# Design review: a minibinder against a DUF2750 domain-containing protein from Eubacteriales

Target sequence, possibly one domain of the full protein: MSKQTPKQQSLCNNKFDGLMNAAPHKRYKSFTVTVADWESVWLDCDPNQPLPDEGVISVWPEEMFAAAVCMDKPFFKMDVRDFCDLLEAHPDATIHVFPNGKNWTDTAAEDLLEDVLEELDRVE

Starting binder, 89 residues: QLAPNESELIIDLKEDTTYRKANVSKQILLDFYLFFLRKTDDENNSFAAKAAVMEILKKLFADYYPDFEFFVDPDEEEQLLRFRARLKQ

The two are predicted to dock like this:
């Protein structure tokens, strides 16, 4: 987080708490919209390592959410275009979208790819 | 139509999608939409209820971003909710 006014910091804290407590389908929608705008994805898998055949990938739209859930475990940043290539290469992979410590949206990589590409089309 | 000092978010309730054009500040459009998404219920809120949420958020955002003016323009016939942010001169 860059330096902000007290009111902007309050906005950011409200955003964090609100999304972390939102229903899974709202977090899913927030993920697709956010990654299309900022063009970055945070993941719990190392992009420099091969994916395990039966591995699950968790993804977050911003660093602060990944950090809160992963705690001491590593997480990684990926450009949204590279993320789309990853999903395309592993269409049957299971993606856990925006886990909050309790739940997530469970989707196939192929379906998430379609939604992210559609959102990328809607940003000018 | 959209001035260089303006950004616009259109929430399309028929298609369950958004359109965003940010000449100034992507962050304001994204934050506004994410607050709207949290504060509304897709299945239980009427168009009028959703438009009312946008008006409440507009007032809140005026406090958060004093350098901007904000406008909400609901279109019930088309089921669109328009939000504009204009950077003050």
């Amino acid at each position: 987080m860059s330096k902000q006014t007290p009111k902007q910091q309050s906005l950011c804290n409200n955003k964090f708490d609100g999304l972390m407590n939102a229903a899974p389908h709202k977090r899913y929608k927030s993920f697709t919209v956010t990654v299309a705008d900022w063009e970055s994805v945070w993941l719990d898998c190392d992009p420099n390592q091969p994916l395990p055949d039966e591995g699950v990938i968790s993804v977050w739209p911003e660093e602060m959410f990944a950090a809160a859930v992963c705690m001491d475990k590593p997480f990684f940043k990926m450009d949204v275009r590279d993320f789309c290539d990853l999903l395309e290469a592993h269409p049957d992979a299971t993606i856990h979208v925006f886990p909050n410590g309790k739940n997530w949206t469970d989707t196939a990589a192929e379906d998430l790819l379609e939604d992210v590409l559609e959102e990328l089309d809607r940003v000018e | 139509q959209l001035a260089p000092n303006e950004s616009e978010l259109i929430i399309d309730l028929k298609e369950d999608t958004t359109y965003r054009k940010a000449n100034v500040s992507k962050q304001i459009l994204l934050d506004f939409y994410l607050f709207f998404l949290r504060k509304t219920d897709d299945e239980n809120n009427s168009f009028a209820a959703k438009a009312a949420v946008m008006e409440i958020l507009k007032k809140l955002f005026a406090d958060y971003y004093p350098d901007f003016e904000f406008f909400v323009d609901p279109d019930e016939e088309e089921q669109l909710l328009r939000f504009r942010a204009r950077l003050k001169q």

The site was mostly helical, comprising target residues from K7 to L19, from H25 to W38, and from E119 to the C-terminal E124. In the starting design, the binder's first helix lay across target K26, S30, V33, T34 and W38. Its second strand paired with the backbone of target R122 and E124, while the end of its second helix met target K7 and L11.

All structures and binding effects described here were computed, not measured. Each mutant was compared with its parent, the best design at that point.

## A22T

This mutant ranked about level with the parent and was not kept. In the binder's second strand, alanine had only grazed target E124, whereas threonine formed a backbone-to-backbone hydrogen bond with it. The extra pairing at the target's terminus brought no evident benefit.

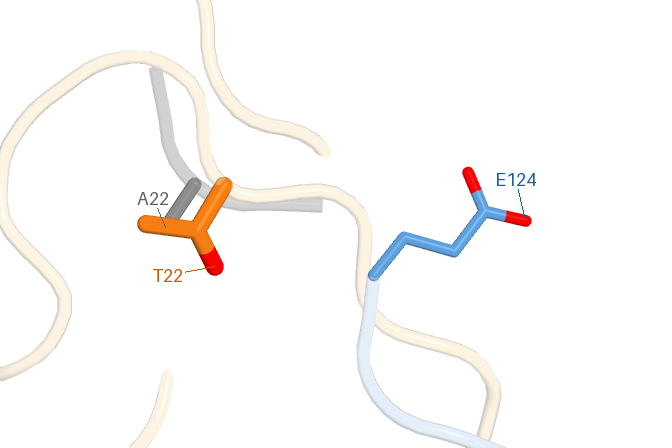
Binder mutation A22T beside target E124, with the old side chain in gray, the new one in orange and the target in blue. Dashes in these pictures mark polar contacts in a single prediction; some don't hold up in repeat predictions, and the text doesn't count them.

## L34K

L34K was predicted to impair binding severely. The leucine, in the binder's first helix, had rested against target S30, and the lysine mutant could not be placed reliably on the target. A charge in the middle of this helical face was probably costly to bury.

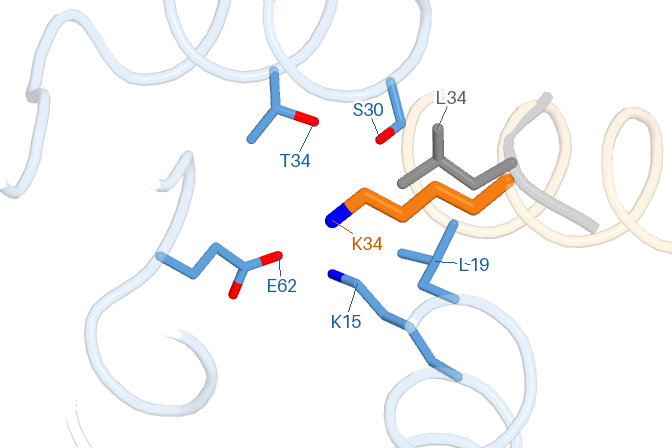
The L34K mutant laid onto the parent's pose, with target K15, L19, S30, T34 and E62.

## T17S

Predicted affinity increased with T17S, which became the new parent. Serine kept this strand position against target R122 but lacked threonine's hydrogen bond to it, and binder L37 lost contact with target S30. These losses did not explain the improvement.

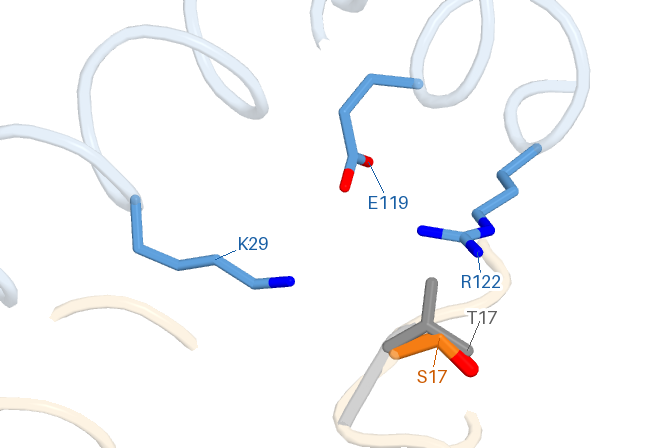
Binder mutation T17S with target K29, E119 and R122.

## L37H

The L37H mutant ranked far worse. Like leucine, histidine in the first helix touched target K26 and K29 and hydrogen-bonded to that K26 through its backbone. Elsewhere, binder S17 gained a hydrogen bond to target R122, but binder D16 and Y33 lost their contacts with target K29, as did binder R20 with target V33. The polar ring may have suited the lysines' aliphatic stems poorly and unsettled its surroundings.

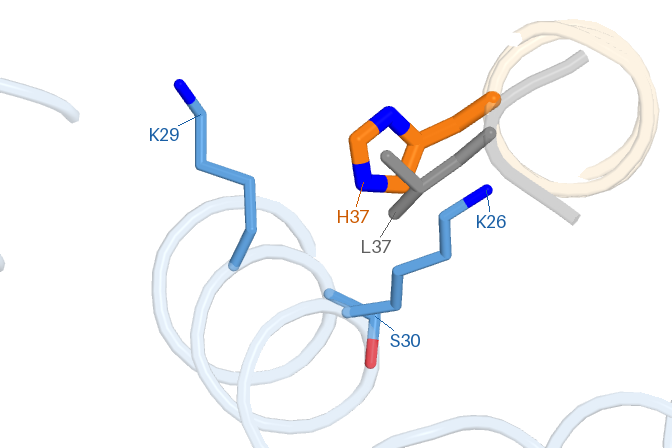
Binder mutation L37H with target K26, K29 and S30.

## Y19E

Y19E was expected to give a much weaker binder. The tyrosine, in the second strand, had lain against target R122. Although glutamate could in principle pair with arginine, no dependable binding pose emerged, suggesting that an opposite charge was no substitute for the broad aromatic surface.

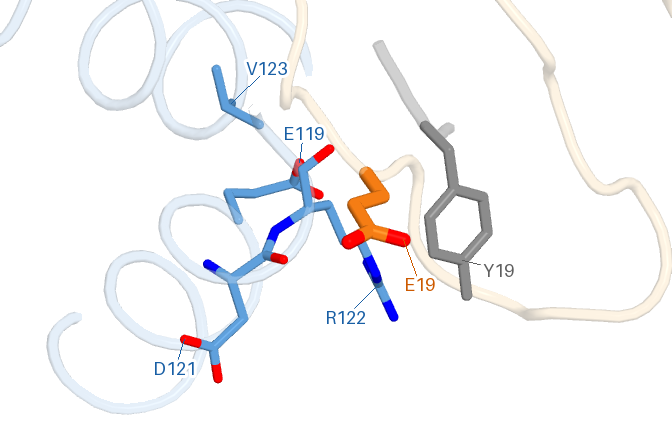
The Y19E mutant superimposed on the parent's pose, with target E119, D121, R122 and V123.

## Q27I

With Q27I, predicted affinity decreased. Both side chains reached target W38 from the first helix, but farther along it binder L37 stopped packing against target K26, and binder R38 against target L19. The branched isoleucine may have changed how the helix was seated.

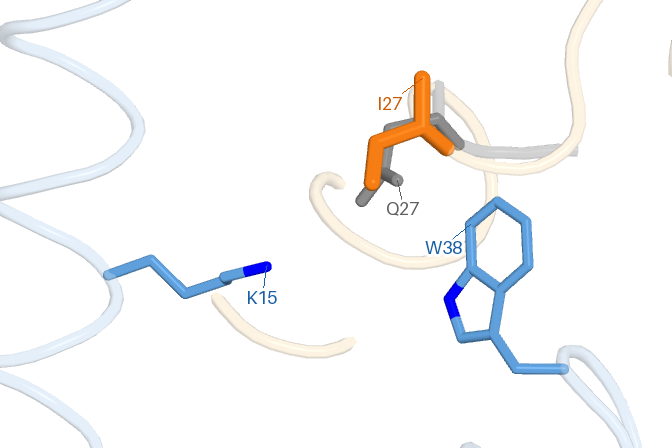
Binder mutation Q27I with target K15 and W38.

## T18S

T18S ranked better and was carried forward alongside T17S. This strand threonine had made only glancing contact with target V33, E119 and R122, and serine brushed R122 alone. Packing was also lost between binder Y33 and target K29, and between binder L37 and target K26. The contacts offered no clear reason for the gain.

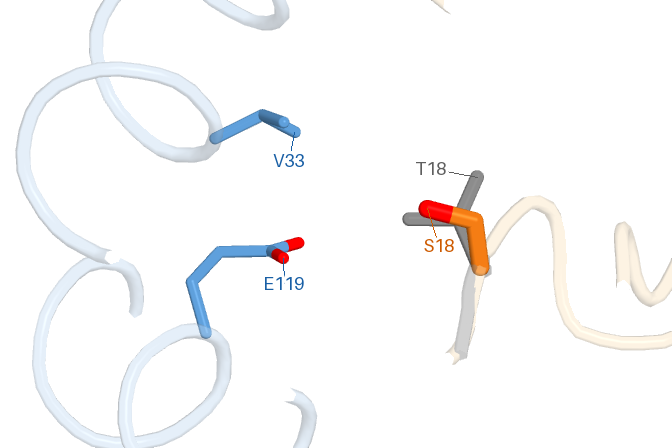
Binder mutation T18S with target V33 and E119.

## Y19S

Predicted affinity fell sharply with Y19S. Serine hardly reached target R122, where tyrosine had packed, and binder Y64 lost its backbone hydrogen bond to target Q8. As with glutamate, the likely cost was removing the large ring from the arginine.

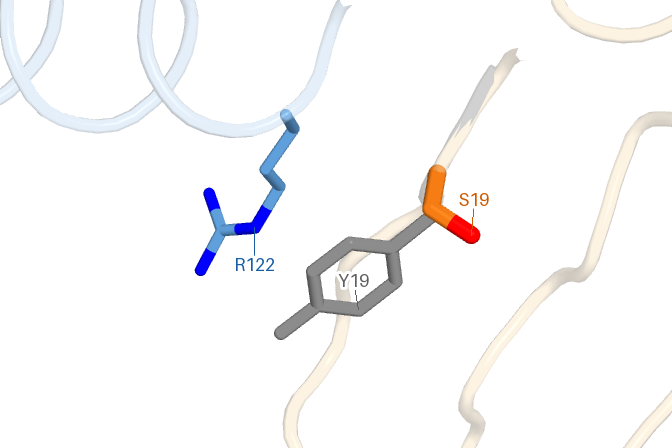
Binder mutation Y19S with target R122.

## Y33F

Y33F was predicted to impair binding. Phenylalanine preserved this first-helix contact with target V33, while binder D31 gained packing against target L11 and binder L37 against target K26. The tyrosine hydroxyl apparently mattered, though the contacts did not show why.

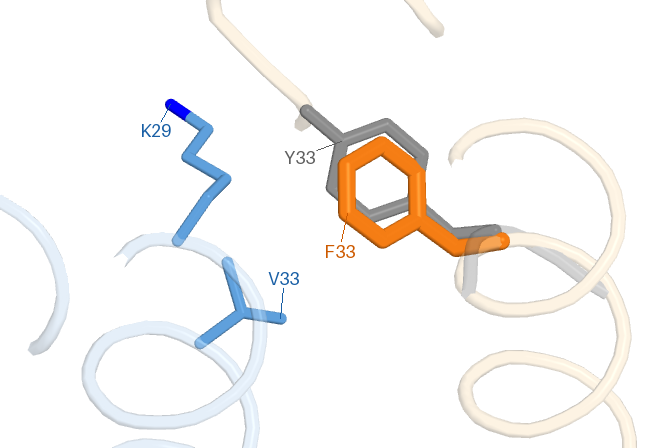
Binder mutation Y33F with target K29 and V33.

## R38K

The R38K mutant ranked worse than the parent. Late in the first helix, arginine had hydrogen-bonded to target N14, sat against target G18 and made a backbone hydrogen bond to target K26. Lysine kept all but the bond to N14, perhaps leaving a charge at the interface without a polar partner.

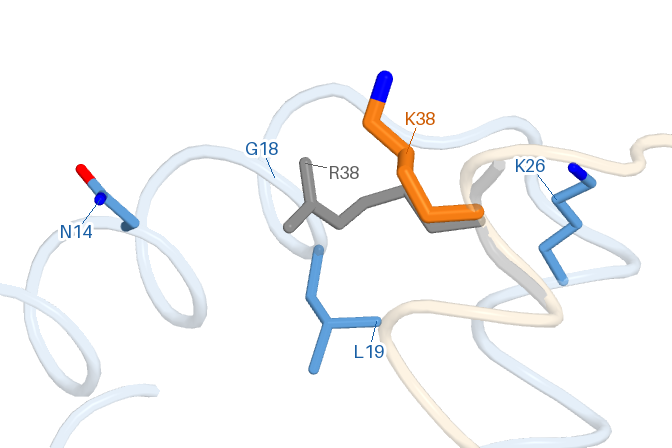
Binder mutation R38K with target N14, G18, L19 and K26.

## Y19H

A much weaker binder was expected from Y19H. Histidine lost the packing against target R122 and found no consistent alternative. The backbone hydrogen bonds from binder R38 to target K26 and from binder Y64 to target Q8 also disappeared. A smaller, more polar ring seemed unable to do tyrosine's job.

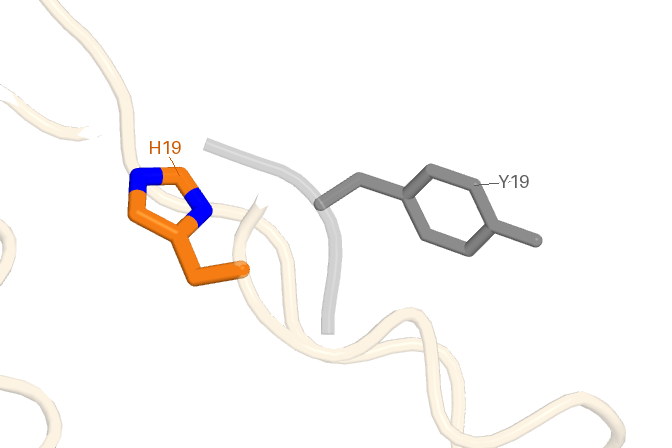
Binder mutation Y19H, with the parent laid onto the mutant's pose and no target residue near enough to draw.

## R38A

R38A left predicted affinity essentially unchanged, so the parent stayed. Alanine still touched target G18 but lacked the hydrogen bonds to target N14 and K26, and binder Y64 lost its packing against target K7. New packing may have compensated, with binder L34 meeting target L19 and binder L37 meeting target K26 and S30. The position did not appear to need a positive charge.

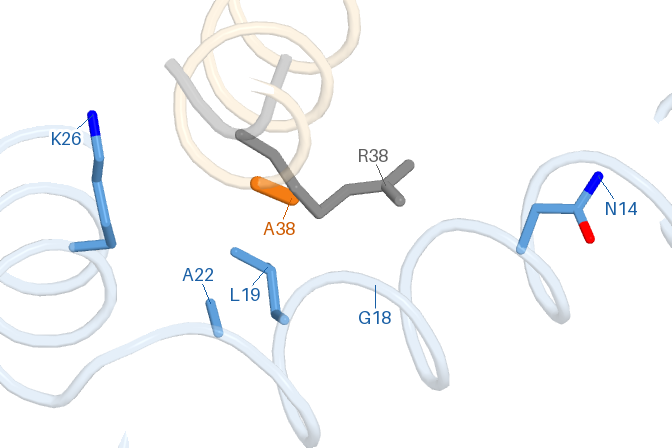
Binder mutation R38A with target N14, G18, L19, A22 and K26.

## Y64Q

Y64Q lowered predicted affinity. At the end of the second helix, glutamine still contacted target K7 and L11, but the backbone hydrogen bond to target Q8 was gone. Binder K26 gained packing against target D37, and binder R38 a hydrogen bond to the backbone of target N14, without making up the difference. The ring may have helped hold the helix end in position.

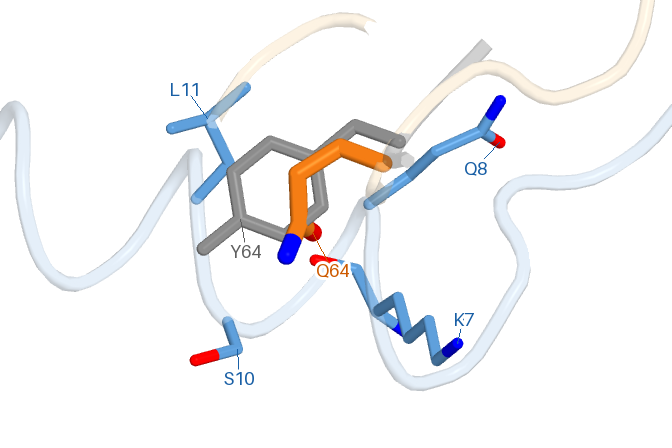
Binder mutation Y64Q with target K7, Q8, S10 and L11.

## Y65G

This mutant ranked far below the parent. The tyrosine, in the loop after the second helix, had covered target Q8 and L11, and with glycine the modelled complex became uncertain. Lost packing and a more flexible loop could both have contributed.

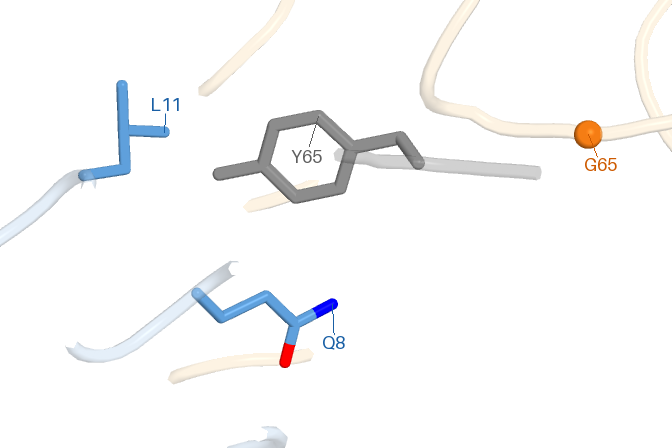
The Y65G mutant laid onto the parent's pose, with target Q8 and L11.

## D63N

D63N was predicted to impair binding greatly. The aspartate, in the second helix, had formed a salt bridge with target K7, and the asparagine mutant had no reliable placement. Because the two side chains are nearly the same size, the missing negative charge was the likeliest cause.

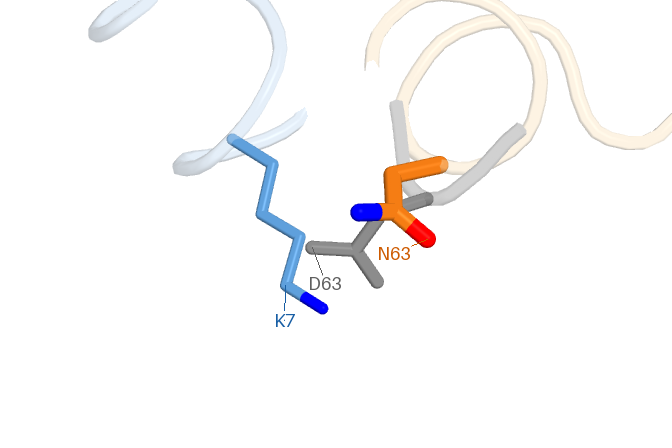
The D63N mutant superimposed on the parent's pose, with target K7.

## R38I

R38I was expected to be a stronger binder and was kept. Isoleucine gave up the hydrogen bond to target N14, retained the contact with target G18 and the backbone bond to target K26, and added packing against target L19. Binder D42 also gained a hydrogen bond to target H25. With lysine worse and alanine level, this suggested that the patch favored a nonpolar side chain large enough to reach target L19.

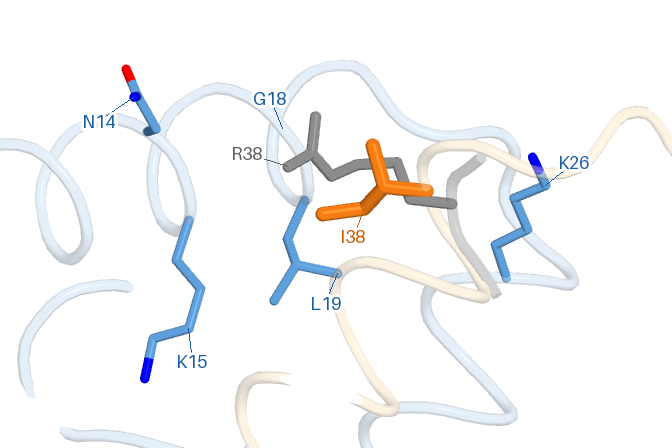
Binder mutation R38I with target N14, K15, G18, L19 and K26.

## The final design

The best design combined T17S, T18S and R38I. It ranked far better than the starting binder, and its interface was predicted with confidence.

Final sequence: QLAPNESELIIDLKEDSSYRKANVSKQILLDFYLFFLIKTDDENNSFAAKAAVMEILKKLFADYYPDFEFFVDPDEEEQLLRFRARLKQ

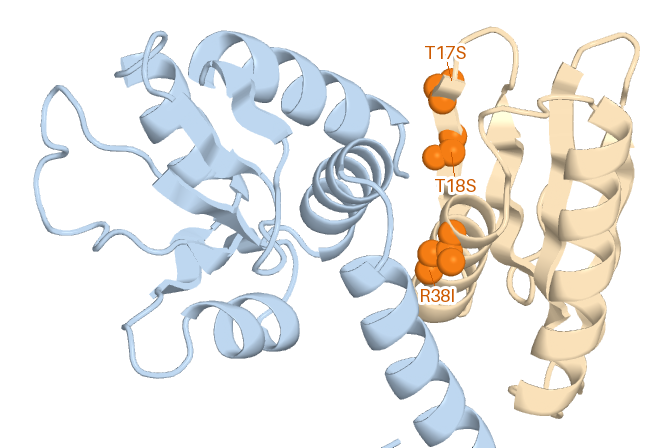
The whole final complex, with the target in pale blue, the binder in pale orange and the side chains changed by T17S, T18S and R38I as orange spheres.

## What the predictions favored

On the binder's second strand, the predictions favored tyrosine at position 19 against target R122, and serine over threonine at 17 and 18 for reasons that remained unclear. Binder R20, never mutated, formed salt bridges with target D37 and E119 and paired with the target's C-terminal backbone.

Along the first helix, they favored aliphatic side chains: leucine at 34 against target S30, leucine at 37 by target K26 and K29, and isoleucine at 38 over target G18 and L19. Binder L30 and F35 added packing but went untested. Greater hydrophobicity did not help everywhere, since binder Q27 and Y33 outranked isoleucine and phenylalanine, respectively.

Around the end of the second helix, they favored a negative charge at 63 facing target K7, and tyrosines at 64 and 65 against target L11.

The binder changes most worth avoiding, by predicted cost, were lysine at 34, histidine at 37, neutralizing D63, and replacing Y19 or Y65 with smaller residues.